# Reading the interface of a minibinder for YceD

The surface covered by the binder combines two short helices bearing acidic and nonpolar side chains, a nearby strand, and several loops. It belongs to YceD, the large ribosomal RNA subunit accumulation protein of Gammaproteobacteria, and the sequence used may represent one domain of the protein.

Target sequence: MVKELPQRFNPDLLARDGTQFDLVLPQSRLTRLSGILAEDRHEVRITARFSRRKDHIVISGQLTTVYALQCQRCLDPMQLNVDENFELVFVEDDQTALELPKELDPVVLDDYGQIHVVDLFEDELMLHVPDIPKHSDASECQVGPTEYGELPSDVEEGKPNPFNALKDFQLH

Starting binder sequence: SFRKILEELVDLSKGNPSNERYVKRLYYKYMKFLRDNGIDEDDEDDNEEARKAFRKKLRKARRLFSDDDFDSILKKFQ

Folding the sequences together gives this model.
């Protein structure tokens, strides 16, 4: 079922053969992704197919995994289910990439017509890690209103100048 | 301009193929966005929503660079 991918591959040959992938990889093998998750204990399932579309070689597929992250609202663990479809078009150079319609995401091949396979999938996965992870609903945070210590905030509301910290105060 | 920031990031990313690939994808998306919407990058009003959207993507790229390198580029274009 799971096969090892070569480090590099030639998309033209794979499209000619109609090659399909159905792979399961541990997140720990994806070092860039693993480095930004709270834990890398889950696996990534990758299904993909190479095909030719008129003048383009295309990979299309689906990436599924679970991100273990830390909620930035409550600081408790959270999980984010990821189920992404993707489609990429292999091109020979930057100029061709720029001329494609916006719907087509280009990948520029190296001088030998090849691309690094694991990096391709990892790039797509990293696009879906949120900058600021939060539970989708505040009610999913396990902690009710926990008194934070006071923030070192110098801003107090009630004034038209938000830069003037919040402290006041008789005059406005 | 935002185009120049992306070009600097492409230059900075040379020597790391994974970073270069990611930043070039941002560059392609930005340039296509300008083309497809007829946006003149020199017109500040036309560019505001594009800059907001791509600033978020640029912050994701921050994870690929050291803070010193990234901040140095941003200072050039403030």
């Amino acid at each position: 079922m799971v096969k090892e991918l070569p480090q590099r591959f030639n998309p033209d040959l794979l499209a000619r053969d109609g090659t399909q992938f159905d792979l399961v990889l541990p997140q720990s093998r994806l070092t860039r992704l693993s480095g930004i998750l709270a834990e890398d204990r889950h696996e990534v399932r990758i299904t993909a197919r190479f095909s030719r579309r008129k003048d383009h070689i295309v990979i299309s597929g689906q990436l599924t995994t679970v991100y273990a992250l830390q909620c930035q609202r409550c600081l408790d663990p959270m999980q984010l289910n990821v189920d992404e479809n993707f489609e990429l078009v292999f091109v020979e150079d930057d100029q061709t990439a720029l001329e494609l319609p916006k719907e087509l995401d280009p990948v520029v091949l190296d001088d030998y017509g090849q691309i690094h396979v694991v990096d391709l999938f990892e790039d797509e996965l990293m696009l879906h890690v949120p900058d600021i992870p939060k539970h989708s609903d505040a009610s999913e945070c396990q902690v009710g209103p926990t008194e934070y210590g006071e923030l070192p905030s110098d801003v107090e509301e009630g004034k038209p100048n938000p830069f003037n910290a919040l402290k006041d105060f008789q005059l406005h | 301009s935002f185009r120049k920031i992306l070009e600097e990031l492409v230059d900075l990313s040379k020597g790391n193929p994974s970073n270069e690939r990611y930043v070039k994808r941002l560059y392609y998306k930005y340039m296509k966005f300008l083309r497809d919407n007829g946006i003149d990058e020199d017109d500040e009003d036309d560019n505001e929503e594009a800059r907001k959207a791509f600033r978020k993507k640029l912050r994701k790229a921050r994870r690929l660079f050291s803070d010193d390198d990234f901040d140095s580029i941003l200072k050039k274009f403030q």

The binder is a 78-residue helical protein. Each new design is compared with the reference, meaning the best design so far, beginning with this sequence. All structures and outcomes here are model predictions, untested by experiment.

## 1. R25Q

The edit R25Q ranks lower than the reference. Arg25, on the binder's second helix, forms salt bridges with target Asp105 and Glu124. Glutamine can donate hydrogen bonds but is shorter and uncharged, so it probably suits these carboxylates less well. The design has no reliable pose, leaving its contacts unknown.

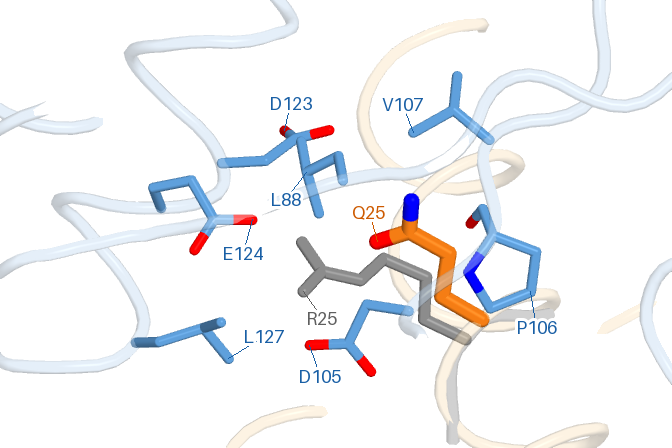
R25Q laid onto the reference pose near target Asp105 and Glu124, with the old side chain gray, the new one orange and target residues blue. In every panel, a dashed line is a polar contact in that particular model; only those that persist from model to model count as bonds in the text.

## 2. R25A and K29T

Together, R25A and K29T are predicted to be deleterious. Binder Lys29 lies one turn from Arg25 and also pairs with target Asp105. The edits remove both positive charges facing that aspartate, and the binder cannot be placed with confidence. Their separate contributions are unresolved.

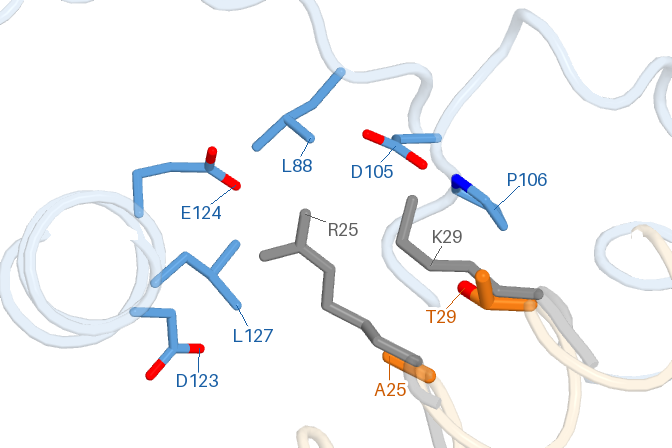
R25A and K29T laid onto the reference pose, with target Asp105, Glu124 and Leu127.

## 3. Y28L and K32W

The design carrying Y28L and K32W ranks lower. On the second helix, binder Tyr28 hydrogen-bonds to target Asp94 and lies against Ala97, Leu98, Pro106 and Val108. Binder Lys32 donates hydrogen bonds to the target backbone at Ala97 and Leu104. Leucine lacks the broad ring, and tryptophan lacks the flexible, charged tip. Either loss could explain the result, and the pose is too uncertain to say more.

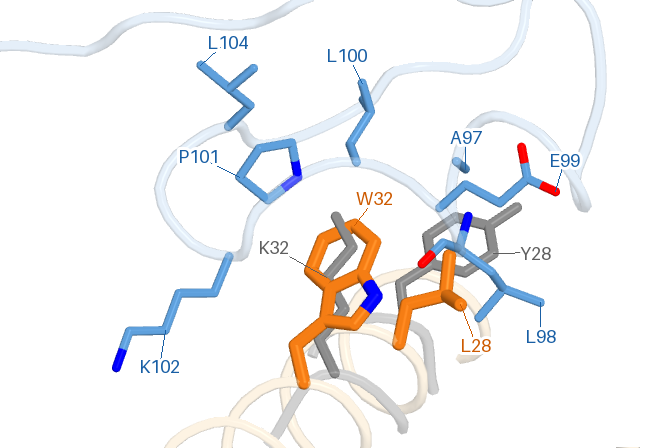
K32W and Y28L laid onto the reference pose, with target Ala97, Leu98, Leu100 and Leu104.

## 4. K32L and R63K

Combining K32L with R63K is predicted to be deleterious. Leucine cannot replace the hydrogen bonds of the binder's Lys32 side chain. On the third helix, Arg63 bonds to the target backbone at Pro130 and Asp131, and lysine keeps the charge with less reach. No dependable pose emerges, and neither edit can be singled out.

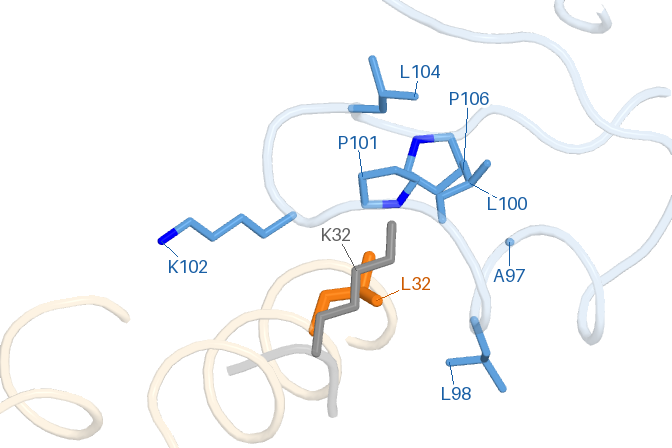
K32L beside target Ala97, Leu98, Leu100 and Leu104.

## 5. Y27D and R59G

The pair Y27D and R59G is predicted to be neutral, so the reference stays. Binder Tyr27 only grazes target Leu98, and Asp27 has no consistent partner. Position 59 merely brushes target Asp131, whether as arginine or glycine. The pose shifts, but these marginal contacts appear to matter little at this stage.

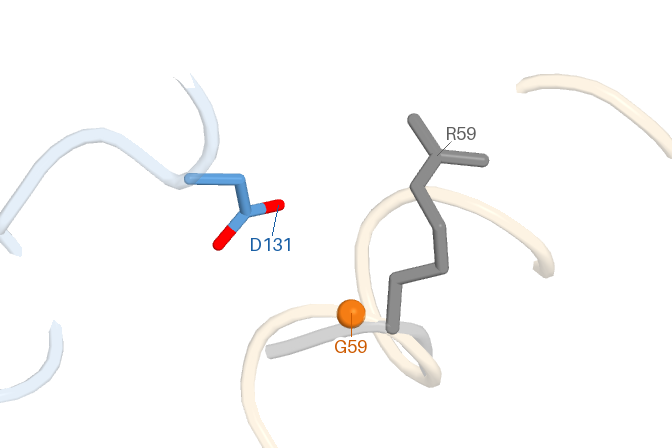
R59G near target Asp131.

## 6. K29Q

With K29Q, the design ranks about level with the reference and is not kept. The salt bridge to target Asp105 gives way to a faint contact. In the shifted pose, binder Arg25 gains packing against that aspartate, which may compensate. The charge at binder position 29 thus seems more dispensable than the one at 25.

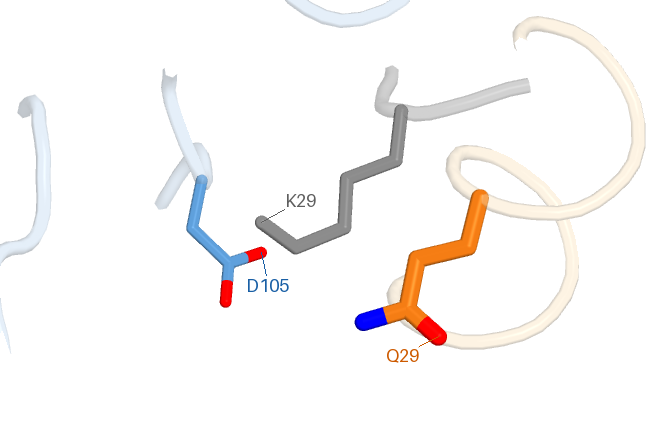
K29Q beside target Asp105.

## 7. R21Q and Y22F

The edits R21Q and Y22F rank higher, and this design becomes the reference. On the second helix, binder Arg21 forms salt bridges with target Asp119 and Asp123 but also sits near the like charge of target Arg32. Gln21 avoids that repulsion, hydrogen-bonds to Asp123 and rests against target Ile115.

Binder Tyr22 lies against target Leu127, while Phe22 also covers Asp123 and Met126 as the pose adjusts. Relief of repulsion and broader ring packing are both plausible causes, and the credit belongs to the pair.

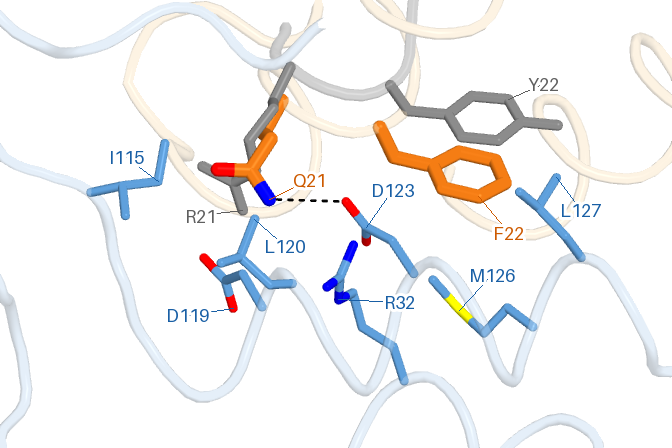
R21Q and Y22F among target Arg32, Ile115, Asp119, Asp123, Met126 and Leu127.

## 8. R25S

R25S ranks far lower than the reference. Serine is neutral and much too short to reproduce the salt bridges from binder Arg25 to target Asp105 and Glu124. The pose again becomes uncertain, suggesting that the improved reference still depends on this arginine.

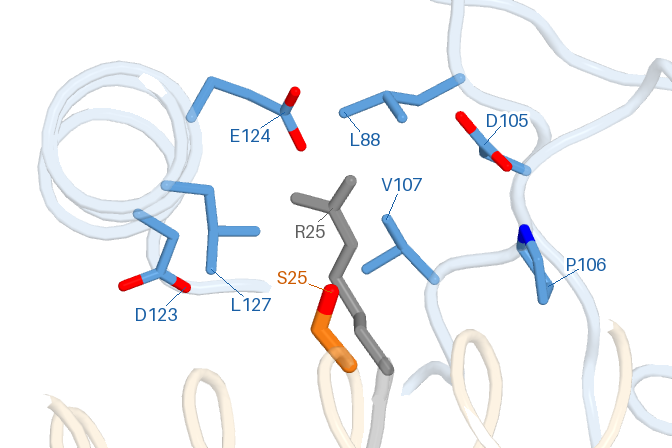
R25S near target Asp105, Glu124 and Leu127.

## 9. Y28F

The edit Y28F is predicted to be beneficial and is carried forward. Removing the hydroxyl costs the hydrogen bond to target Asp94, but the ring retains its packing on Asp94, Ala97, Leu98, Pro106 and Val108. Binder Lys24 also settles against Asp94. A polar group pays to shed water at an interface, and on this largely nonpolar patch its hydrogen bond may not repay the cost.

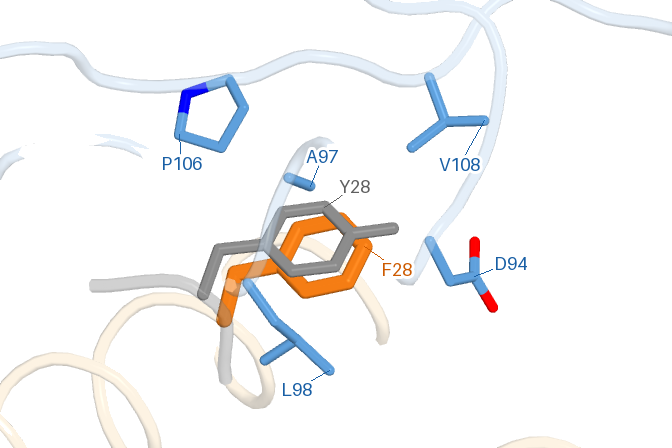
Y28F against target Asp94, Ala97, Leu98, Pro106 and Val108.

## 10. Q21W

Introducing Q21W makes the design rank lower. Binder Trp21 lies against target Ile115, His116 and Asp119, but the glutamine's hydrogen bond to Asp123 disappears. The pose moves, separating binder Leu26 and Lys29 from target Phe163, and binder Lys32 from target Leu98. The bulky ring apparently gains local packing at the expense of the wider fit.

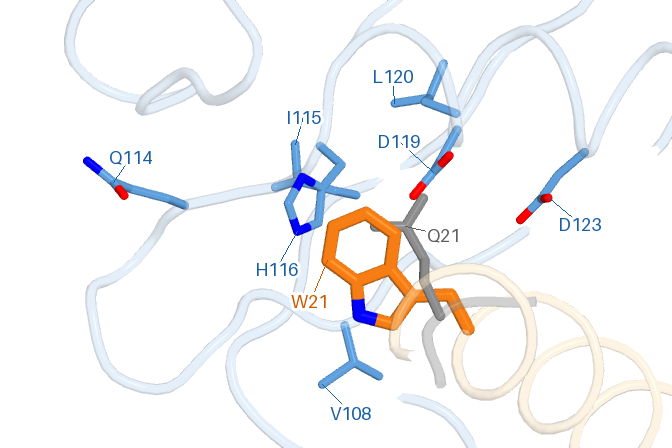
Q21W among target Ile115, His116, Asp119 and Asp123.

## 11. R35E and K57A

R35E with K57A leaves the ranking essentially unchanged, and the reference stands. Binder Arg35 gives up hydrogen bonds to the target backbone at Leu98 and Leu100. Binder Lys57 loses its bond to the backbone of target Leu127, its salt bridge with Asp131 and its packing on Phe163. Neither replacement makes a lasting contact.

Neighbors may cover the losses: in the shifted pose, binder Lys32 bonds to the backbone of target Leu100, and binder Lys60 pairs with target Asp131.

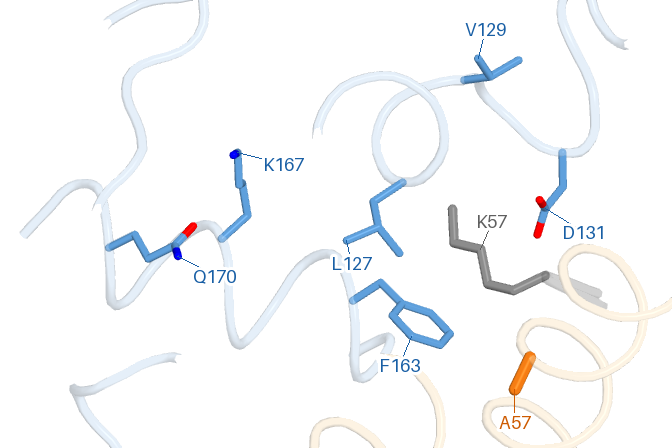
K57A near target Leu127, Asp131 and Phe163.

## 12. R25N

R25N is predicted to be strongly deleterious, and the design has no trustworthy pose. Like glutamine and serine at this binder position, asparagine offers hydrogen bonding without the charge or length of arginine. Polarity alone appears insufficient to engage target Asp105 and Glu124.

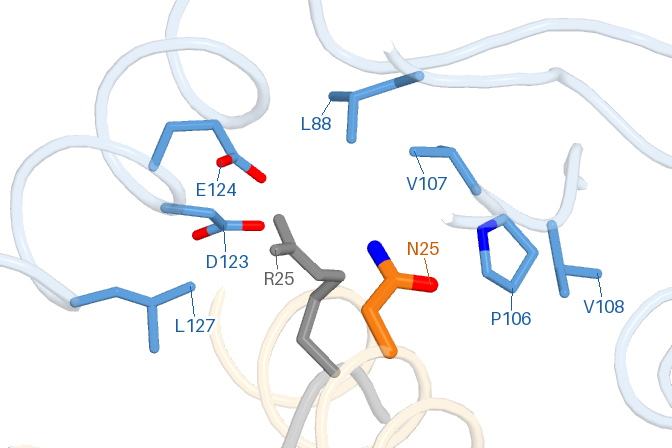
R25N near target Val107, Asp123, Glu124 and Leu127.

## 13. K32R

The conservative edit K32R ranks higher and gives a new reference. Binder Lys32 bonds to the target backbone at Pro101 and Leu104. Arginine retains those bonds and adds the backbone of Leu100, while its packing moves from Leu98 and Leu100 to Leu98 and Pro106. Its broad guanidinium group probably suits a loop presenting several carbonyl oxygens. The pose also shifts, bringing binder Arg59 and Lys60 into contact with target Asp131.

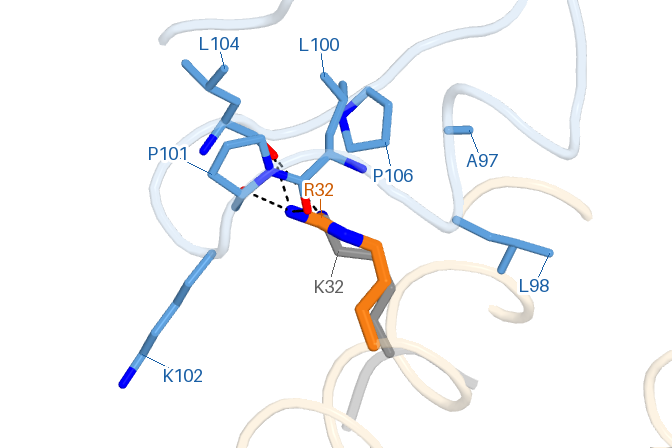
K32R beside target Leu98, Leu100, Pro101, Leu104 and Pro106.

## 14. F77L

F77L ranks below the reference. This position, on the binder's fourth helix, has no persistent target contact with either side chain, so direct contacts do not explain the result. An effect on the binder's own packing is possible. As the pose shifts, binder Arg59 and Lys60 lose contacts with target Asp131, while Lys56 and Lys57 gain them.

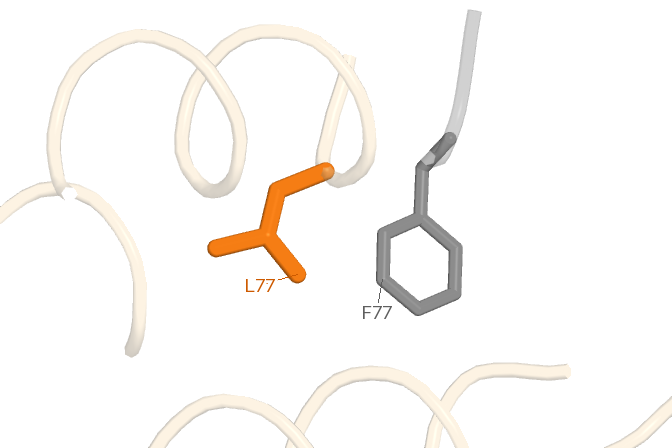
F77L with the old binder laid onto the new pose and no target residue close enough to draw.

## 15. I5T and R55Q

The combination of I5T and R55Q is predicted to be deleterious. Binder position 5, on the first helix, makes no stable target contact before or after, and Gln55 loses only a glancing contact with target Leu166. These local changes explain little. Threonine might weaken the binder's helix or core, but its effect is not isolated.

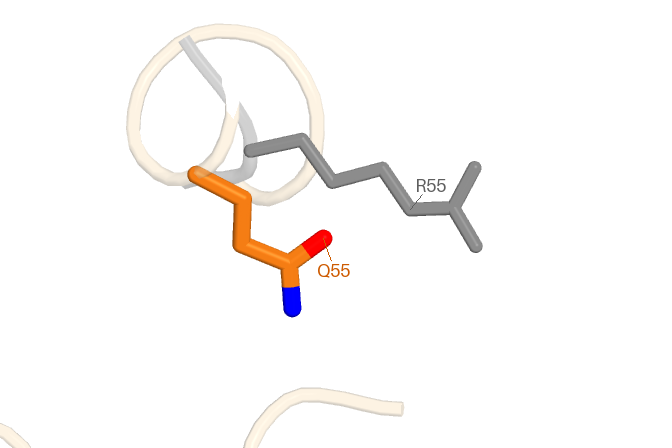
R55Q with the old binder laid onto the new pose and no target residue within drawing range.

## 16. R55Q and R63W

Paired with R63W, R55Q yields a design that ranks higher, and both edits enter the reference. Binder Gln55 remains peripheral, just brushing target Gln170. Binder Arg63 packs against target Ile36 and Val129, bonds to the backbone of Pro130 and forms a salt bridge with Asp131. Trp63 gives up the polar interactions and covers Ile36, Met126 and Val129.

A large ring on this hydrophobic patch is a plausible source of the gain, although neither edit is tested alone.

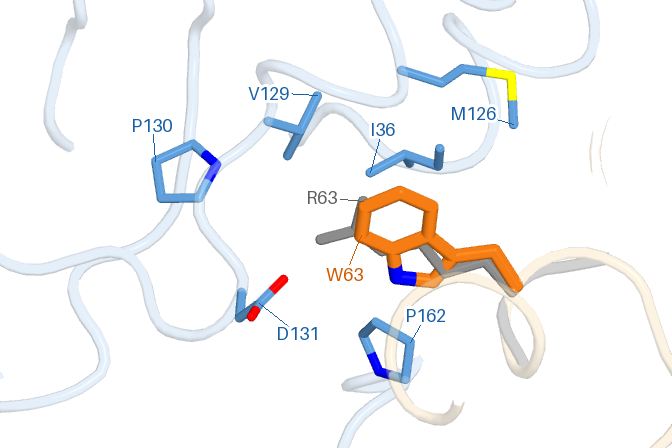
R63W among target Ile36, Met126, Val129, Pro130 and Asp131.

## 17. P17S and F22Y

With P17S and F22Y, the design ranks much lower. Binder Pro17 has no regular partner, whereas Ser17 hydrogen-bonds to target Arg8. Binder Tyr22 touches the same target residues as Phe22: Asp123, Met126 and Leu127. The pose shifts, and binder Arg59 loses its salt bridge with target Asp131. The local contacts do not account for so large a fall; losing proline's rigidity or burying a hydroxyl could each contribute.

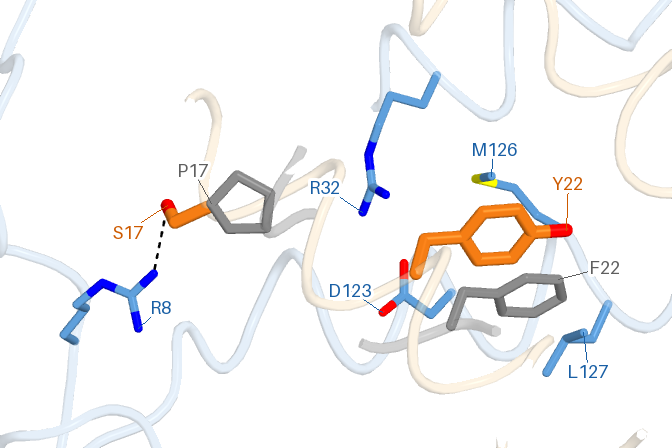
F22Y and P17S with target Arg8, Asp123, Met126 and Leu127.

## The resulting binder

Design 16 is the best overall, carrying R21Q, Y22F, Y28F, K32R, R55Q and R63W. It ranks far higher than the starting binder, and its interface is predicted with confidence.

Final binder sequence: SFRKILEELVDLSKGNPSNEQFVKRLYFKYMRFLRDNGIDEDDEDDNEEARKAFQKKLRKARWLFSDDDFDSILKKFQ

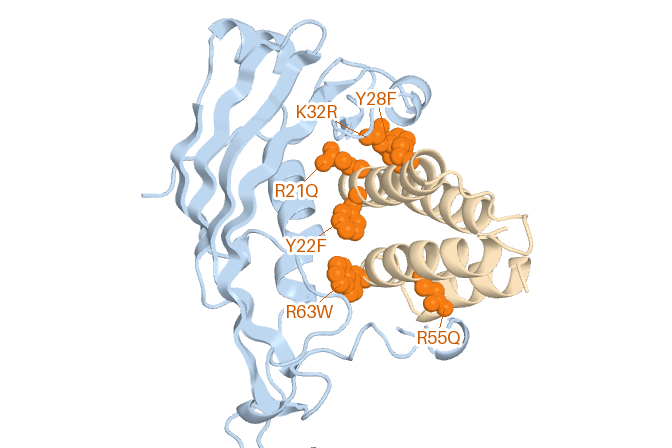
The final complex, with the target pale blue, the binder pale orange and side chains that differ from the start shown as orange spheres.

## What YceD wants from a binder

The predictions favor a second helix anchored by two arginines. Binder Arg25 pairs with target Asp105 and Glu124, and every design replacing it ranks lower. Binder Arg32 supplies hydrogen bonds to the target backbone from Ala97 to Leu104, where it is preferred to lysine.

Aromatic side chains are favored on the nonpolar patches. Binder Phe28 covers target Ala97, Leu98 and Val108, and outranks tyrosine. Binder Phe22 on target Met126 and Leu127, and Trp63 on target Ile36, Met126 and Val129, follow the same pattern, though their support comes from paired edits. At binder position 21, the predictions favor a modest, neutral side chain such as glutamine, able to bond to target Asp123 without repelling target Arg32.

Binder positions 27, 29, 35, 57 and 59 appear more tolerant in the designs where they are edited. The predictions argue against short, neutral residues at 25, tryptophan at 21 and probably hydrophobic replacements at 32. They also counsel care with Ile5, Pro17 and Phe77, since designs that alter them rank lower even though these residues make no lasting contact with the target.